# Mutations at the interface between a minibinder and a SET domain methyltransferase

The target was a SET domain-containing protein-lysine N-methyltransferase from Verrucomicrobiota.

Target sequence: MMLVSVRVAPSRIHGLGLFSTEFVPRGAPIWRFEPGFDQTFSSGQLALLPAGAQAHLRWFGWVDRLTSHWVLSGDHACFMNHDPRPNTGVSSDSLDRTVTIALRDISAGEELTCDYHAFDAEAEAKLGSAAQSYG

Starting binder sequence: MSSEELLERIEELGEAAMEVRRQIADLLGEIVGRGQMTEEDAERLNSLLREFLELADEAEEAVEEYFSQ

Here is the predicted structure of the unmutated complex.
């Protein structure tokens, strides 16, 4: 669940992007997994779903590197683009990997980005495909 | 269409896609929570997935036009 005010807009990184509508100080929480709002699925649960739903999870969700479960965010978080120098991520000082924070001060109107390699087991596959989607 | 008109359209398409995506997420959670999918579930899910793809395709086209100006 997004914990800051955001809007979807055109991104120079890739397609649609997610932009903060407010100033966010370094260390402030950006996103947290919220049980019952965000969804998780095991491989067995995924197999109950039709191919179109599995494709949607693959493109707009992720496979958590620690649990191997599929995760689908319940809000705008799916529009957050990858950057190798992101402004959001997990703090090196925190043991709570379920919370994403601002890695630096984020201005109103700035695009929010994360490093997909830090949490998504399929990051390399997605970034290869995403690089080809907008020619 | 002007850049400002395209920007407004892109924002509207993004919000509409998010609203459809939220309904997909809620329905998938219900299906998995029950451990089975009814014919009614499958029809609704397919309808939502088609709507999402249409909105995403329209948004992609509008973004391409926006940056071509």
């Amino acid at each position: 669940m997004m914990l800051v005010s955001v809007r979807v807009a055109p991104s120079r990184i890739h397609g649609l992007g997610l932009f903060s509508t407010e100033f966010v100080p370094r260390g402030a929480p950006i996103w947290r997994f919220e049980p019952g709002f965000d969804q998780t699925f095991s491989s067995g649960q995924l197999a109950l779903l039709p191919a179109g739903a599995q494709a949607h999870l693959r493109w707009f969700g992720w496979v958590d590197r620690l649990t191997s479960h599929w995760v689908l965010s319940g809000d705008h978080a799916c529009f957050m683009n990858h950057d190798p120098r992101p402004n959001t991520g997990v703090s090196s000082d925190s043991l709570d990997r379920t919370v994403t924070i601002a890695l630096r001060d984020i201005s109103a109107g700035e695009e929010l980005t994360c490093d997909y390699h830090a949490f998504d087991a399929e990051a390399e596959a997605k970034l290869g495909s995403a690089a080809q989607s907008y020619g | 269409m002007s850049s400002e008109e395209l920007l407004e359209r892109i924002e509207e398409l993004g919000e509409a896609a998010m609203e459809v995506r939220r309904q997909i997420a809620d329905l998938l959670g219900e299906i998995v929570g029950r451990g089975q999918m009814t014919e009614e579930d499958a029809e609704r899910l397919n309808s939502l997935l088609r709507e999402f793809l249409e909105l995403a395709d329209e948004a992609e086209e509008a973004v391409e036009e926006y940056f071509s100006q």

All structures and binding effects reported here were computed, not measured.

## The helical face and its edges

The first variant, combining Arg21→Lys, Ile31→Leu, Leu49→Tyr and Tyr66→Asn, was a large loss for predicted binding. In the starting design, binder Arg21 hydrogen-bonded to target Ser73 and the Phe60 backbone, binder Leu49 lay against target Gly52, Ala53 and His56, and binder Tyr66 rested on target Pro10. Binder Ile31 only grazed the target. The variant could not be placed reliably, so its contacts offered no explanation. The starting design remained the parent, the best design so far and the basis for the next variant.

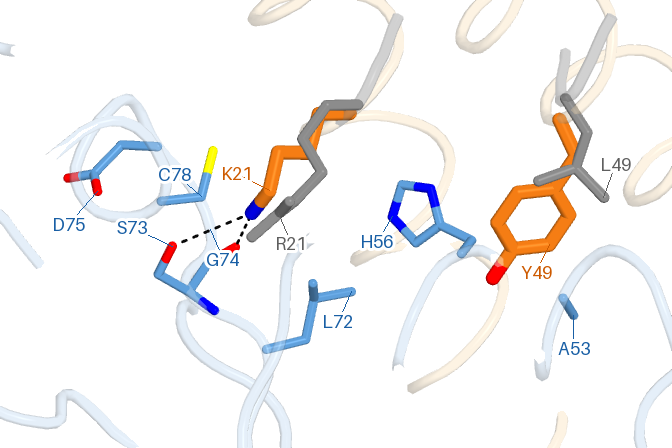
Arg21→Lys and Leu49→Tyr near target Ala53, His56 and Ser73, with old side chains in gray, new ones in orange and target residues in blue. Throughout, dashed lines are the polar contacts of just the one model drawn; only those that persist from model to model count as bonds in the text.

Scoring Glu15→Ile, Ile24→Tyr, Gly29→Ser and Ile31→Asp together suggested essentially unchanged binding, and they were not kept. Binder position 15 lost its hydrogen bond to target His76, while Tyr24 reached target Leu57 and Phe60 and Ser29 met target Phe41. The binder also shifted on the surface, so gains and losses may have offset each other.

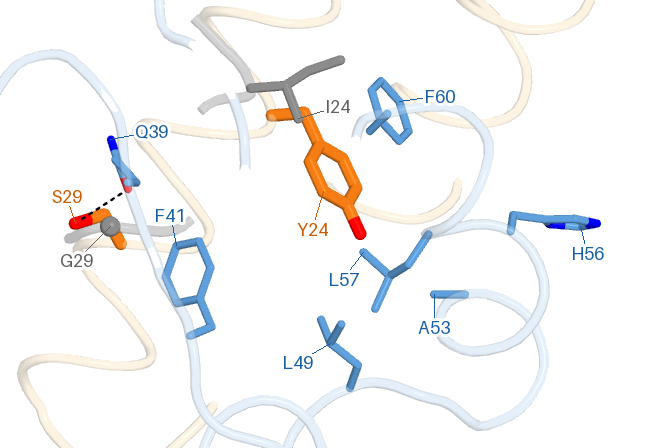
Ile24→Tyr and Gly29→Ser with target Phe41, His56, Leu57 and Phe60.

In comparison to the parent, the binder carrying Phe67→Tyr showed no clear change in predicted affinity. The ring stayed on target Pro10 and Ser11, adding a hydrogen bond to the Ser11 backbone but leaving Arg12. Either aromatic residue appeared to suit this end of helix 2, and phenylalanine was retained.

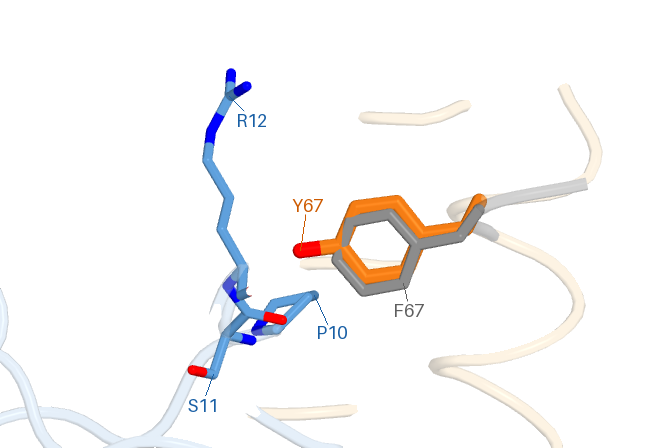
Phe67→Tyr beside target Pro10, Ser11 and Arg12.

## Contacts along helix 1

Applied to the parent, Met18→Ala strongly favored predicted binding and was carried forward. In helix 1, methionine had pressed against the target loop residues Asp75 and His76, whereas alanine touched only His76. Elsewhere, binder Ile10, Glu11 and Met37 gained packing against target Ala9, Arg7 and Leu49, respectively. Methionine may have been too bulky for this polar loop, so that shortening it let the binder settle more closely.

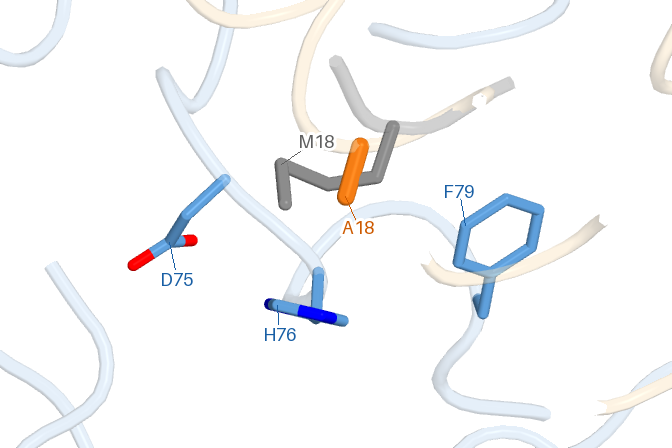
Met18→Ala with target Asp75, His76 and Phe79.

Leu7→Met was predicted to be binding-neutral and was not adopted. Both side chains lay on target Pro10, although the variant lost the packing between binder Glu11 and target Arg7. The longer, more flexible methionine found no additional partner.

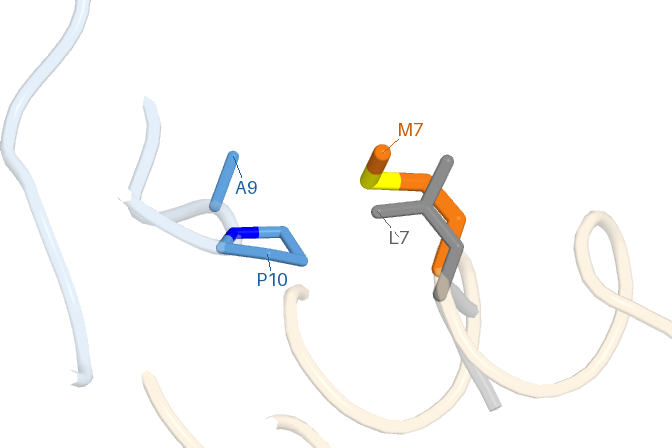
Leu7→Met next to target Ala9 and Pro10.

Scoring Arg21→Gln suggested better binding to the target, and this variant became the parent. Glutamine kept the hydrogen bonds to target His56 and the Ser73 backbone and the packing against Leu72 and Cys78, but gave up arginine's contacts with Phe60. A shorter, neutral amide may satisfy this partly hydrophobic site without the cost of burying a charge.

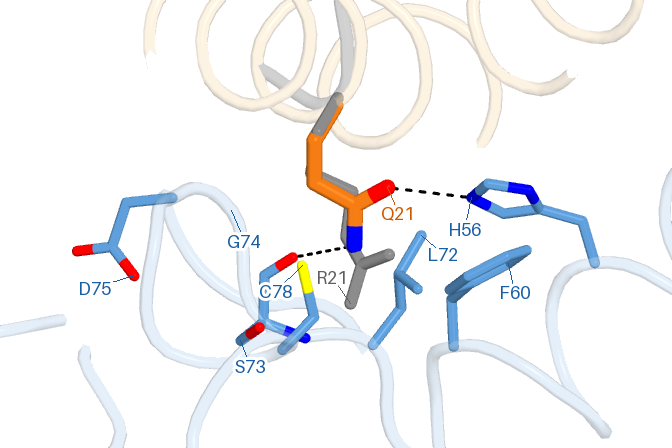
Arg21→Gln among target His56, Phe60, Leu72, Ser73 and Cys78.

Compared with the parent, the binder carrying Glu11→Ala, Arg22→His, Leu28→Met and Phe67→Trp showed a gain in predicted affinity, and all four mutations were kept. Binder Met28 preserved leucine's contacts with target Phe41 and Leu49 and extended to Ala53 and Leu57, plausibly filling this hydrophobic patch better. Binder His22 stayed on target Phe37 and had a backbone-to-backbone hydrogen bond with Gly74. Binder Trp67 covered target Pro10 and Arg12, while Ala11 largely withdrew from target Arg7. None of the four was tested alone, so the gain belonged to the set.

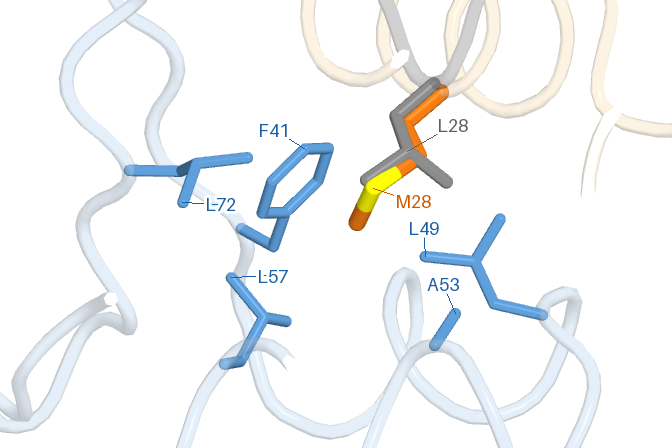
Leu28→Met with target Phe41, Leu49, Ala53 and Leu57.

## The rim and center of the interface

Applied to the new parent, Glu60→Leu was binding-neutral in the prediction and was set aside. This helix 2 position exchanged its contact with target Leu16 for Gly15 and Tyr134, the latter near the end of the target chain. A hydrophobic side chain brought no evident advantage there.

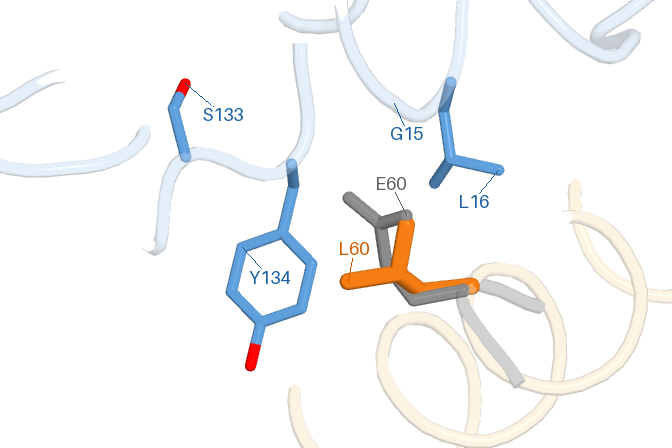
Glu60→Leu near target Gly15, Leu16 and Tyr134.

Ala18→Gly was also computed to be neutral, and alanine stayed. Alanine had rested against target Asp75 and His76, which glycine only brushed. That this packing was dispensable suggested that the earlier gain at binder position 18 came mainly from removing bulk.

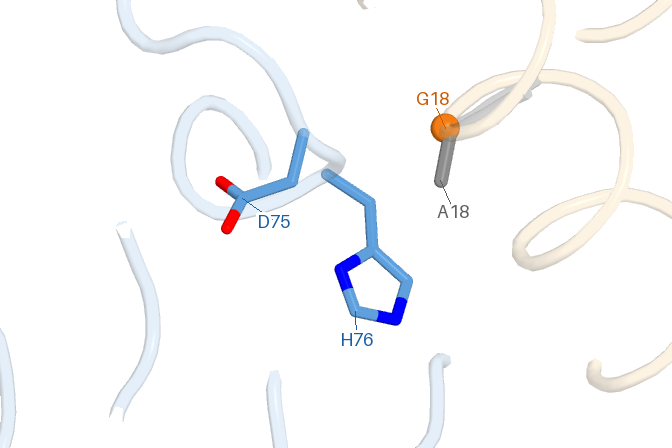
Ala18→Gly opposite target Asp75 and His76.

Scoring Leu53→Arg suggested unchanged binding, and the parent was retained. Leucine had touched target Phe60, whereas arginine made no persistent contact. The position probably lay near enough to solvent for a charged side chain to turn away at little cost.

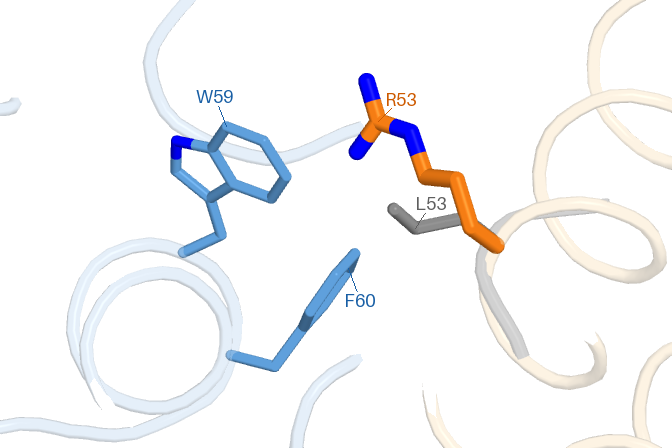
Leu53→Arg beside target Trp59 and Phe60.

Relative to the parent, the binder carrying Ile10→Tyr, Ile24→Arg, Val32→Tyr and Met37→Phe showed a large loss of predicted affinity and was discarded. The original residues had formed a line of hydrophobic contacts: Ile10 with target Val8 to Pro10, Ile24 with target His56, Val32 with target Phe41, Gln45 and Leu49, and Met37 with target Pro50. The variant was modelled in a different orientation, with binder Tyr32 and Phe37 against target Leu16, Arg24 on target His76 and Tyr10 disengaged. The larger side chains may not have fitted the original arrangement, although their individual effects were unresolved.

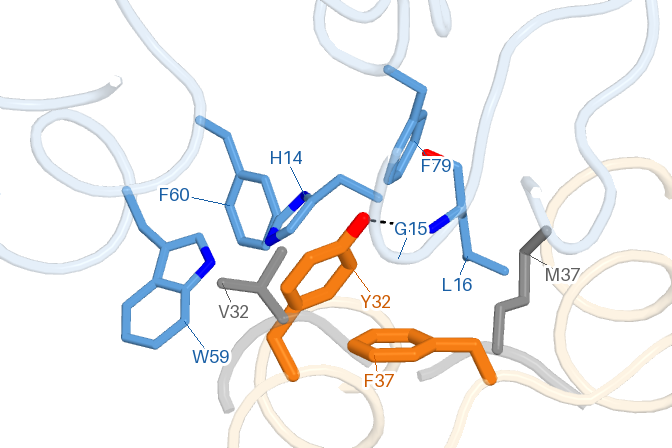
Val32→Tyr and Met37→Phe near target Gly15, Leu16, Trp59, Phe60 and Phe79, with the parent laid onto the new pose.

Introduced into the parent, Glu60→Arg left predicted binding about the same and was not kept. Arginine contacted target Tyr134 instead of Leu16, and binder Asp57 gained a hydrogen bond to that tyrosine. Tolerance of the reversal suggested that charge mattered little here.

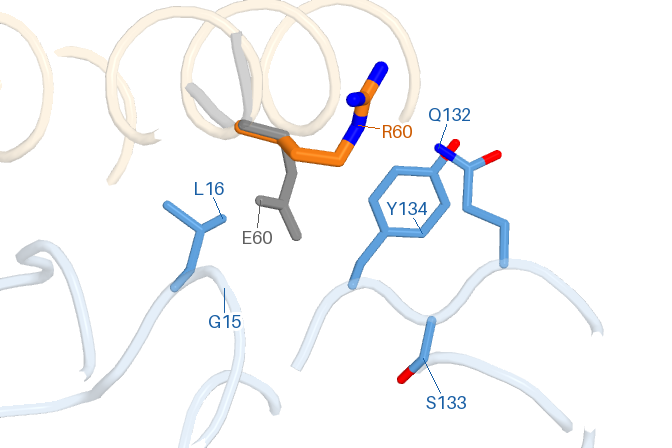
Glu60→Arg with target Leu16, Ser133 and Tyr134.

Gly35→Val, in the loop joining the binder's helices, was neutral for modelled binding, and glycine remained. Valine packed against target Leu48, which glycine had scarcely reached. This peripheral contact may have been too exposed to add much.

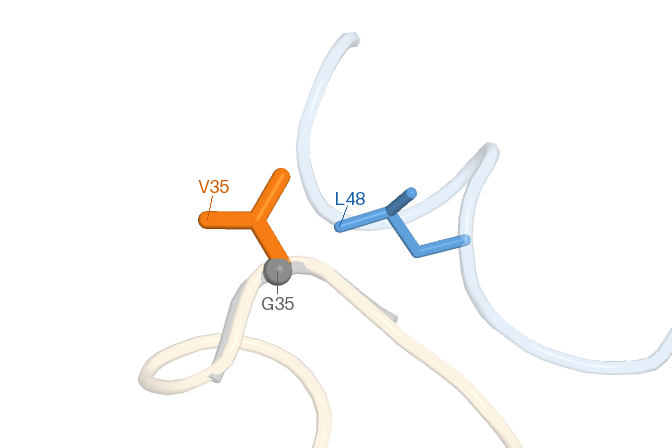
Gly35→Val next to target Leu48.

Scoring the combination of His22→Arg, Ala25→Gly, Asp57→Asn and Glu60→Phe suggested little change in binding, so the parent stood. Binder Phe60 spread over target Gly15 and Gln132 to Tyr134, and binder Asn57 hydrogen-bonded to the Tyr134 backbone. In the center, binder position 22 lost its backbone hydrogen bond to target Gly74, and Gln21 lost packing against target Gly74 and Asp75. Binder position 25 remained marginal. Gains at the rim may have balanced these losses.

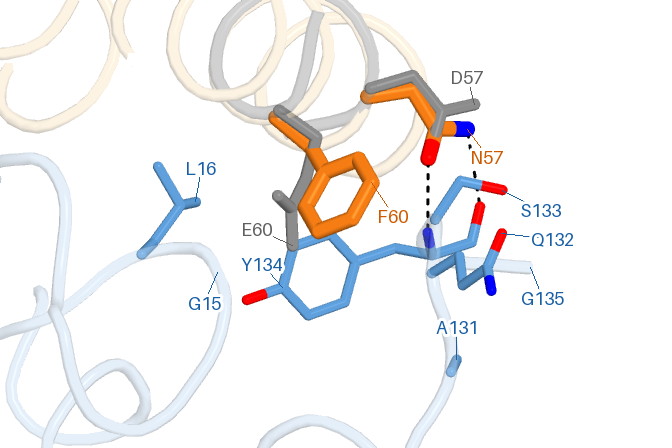
Glu60→Phe and Asp57→Asn with target Gly15, Gln132, Ser133 and Tyr134.

Against the parent, the binder carrying Glu60→Ser showed no appreciable change in expected affinity and was not adopted. Serine traded target Leu16 for Tyr134, which binder Ala56 and Asp57 also engaged. Every substitution at binder position 60 had thus reached this tyrosine without a predicted benefit.

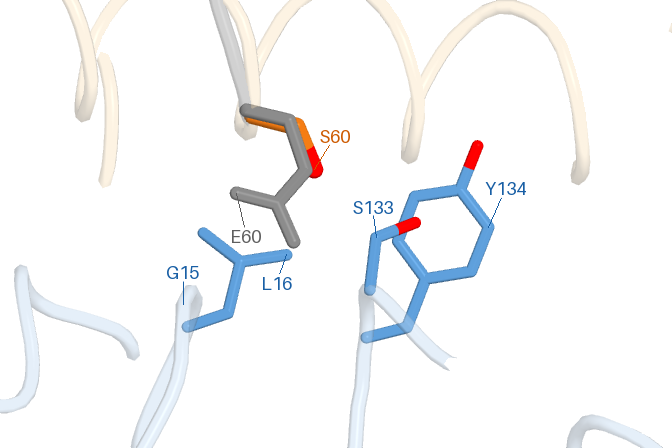
Glu60→Ser near target Gly15, Leu16 and Tyr134.

## Hydrophobic packing on both helices

Applied together to the parent, Gly14→Tyr, Met28→Leu, Phe52→Tyr and Trp67→Glu disfavored predicted binding and were dropped. Binder Tyr14 gained contacts with target Val8, Leu16 and Phe79. However, Leu28 no longer reached target Ala53 and Leu57, Tyr52 lost target Phe79, and Glu67 gave up tryptophan's packing against target Pro10 and Arg12. The result was consistent with a preference for methionine at position 28 and an aromatic ring at 67, but isolated neither.

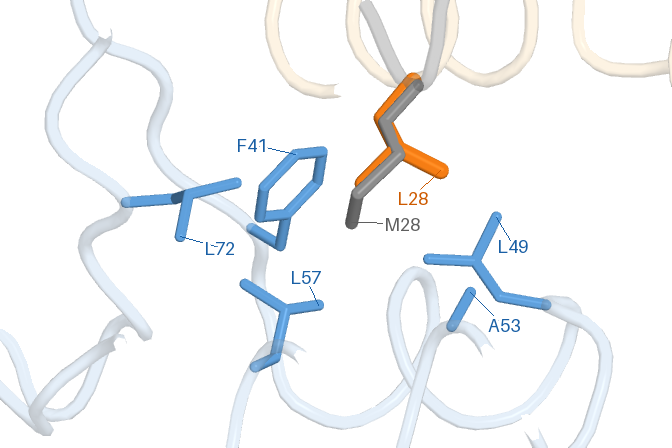
Met28→Leu with target Phe41, Leu49, Ala53 and Leu57.

The helix 2 combination of Leu49→Met, Leu53→Met, Ala59→Glu and Tyr66→Val was a predicted loss for binding and was not kept. All four positions retained their target partners, and Met53 added target Trp59, although binder Val63 lost target Gly15. These small differences did not explain the outcome. Placing charged Glu59 against target Leu16 and reducing the cover on target Pro10 were possible costs.

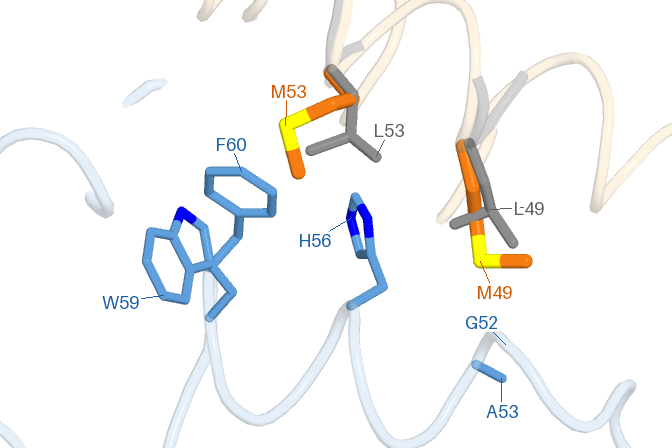
Leu49→Met and Leu53→Met along target Gly52, Ala53, His56, Trp59 and Phe60.

Scoring Val32→Ala suggested unchanged binding, and valine was retained. Alanine still met target Phe41 and Gln45 but fell short of target Leu49. That contact may have been expendable because binder Met28 and Ile31 also covered this leucine in the parent.

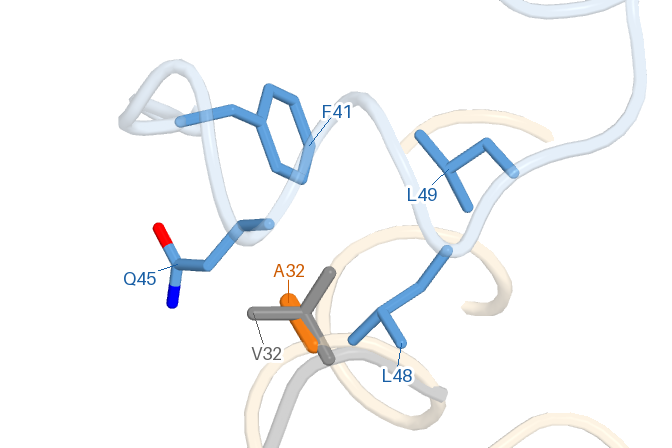
Val32→Ala with target Phe41, Gln45, Leu48 and Leu49.

## The interface as a whole

The best design carried Glu11→Ala, Met18→Ala, Arg21→Gln, Arg22→His, Leu28→Met and Phe67→Trp. It was predicted to bind far better than the starting design, and its interface was modelled with confidence.

Final binder sequence: MSSEELLERIAELGEAAAEVQHQIADLMGEIVGRGQMTEEDAERLNSLLREFLELADEAEEAVEEYWSQ

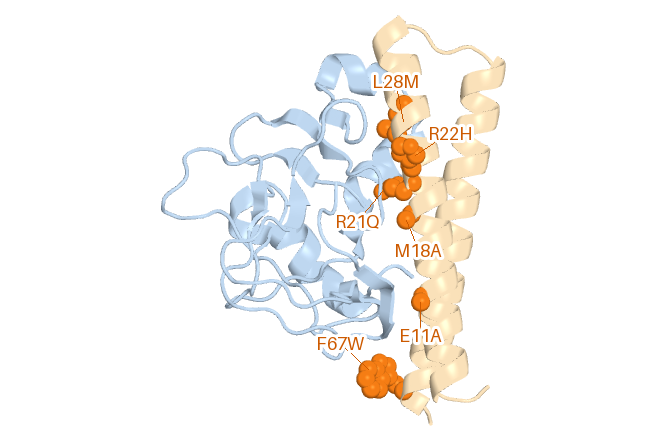
The final complex, with the target in pale blue, the binder in pale orange and side chains that differ from the start as orange spheres.

The predictions most clearly favored two features facing the target stretch from Leu72 to His76. One was a small residue at binder position 18, where alanine and glycine performed alike. The other was glutamine rather than arginine at binder position 21, hydrogen-bonded to target His56. Nearby, binder Glu15 and the His22 backbone supplied hydrogen bonds to target His76 and Gly74.

Around this polar center, the favored designs relied on hydrophobic packing, although the evidence came mostly from combined mutations. Binder Met28 occupied the patch formed by target Phe41, Leu49, Ala53 and Leu57, and binder Ile24, Leu49 and Phe52 surrounded target His56. Target Pro10 was enclosed by aliphatic side chains at binder positions 7, 10 and 63 and aromatic ones at 66 and 67.

The predictions argued against methionine's bulk at binder position 18 and against enlarging positions 10, 24, 32 and 37 together. Every combination that removed the ring at position 66 or 67 also fared worse. Substitutions at binder positions 35, 53 and 60 were tolerated, but added contacts with target Leu48 or Tyr134 brought no predicted gain.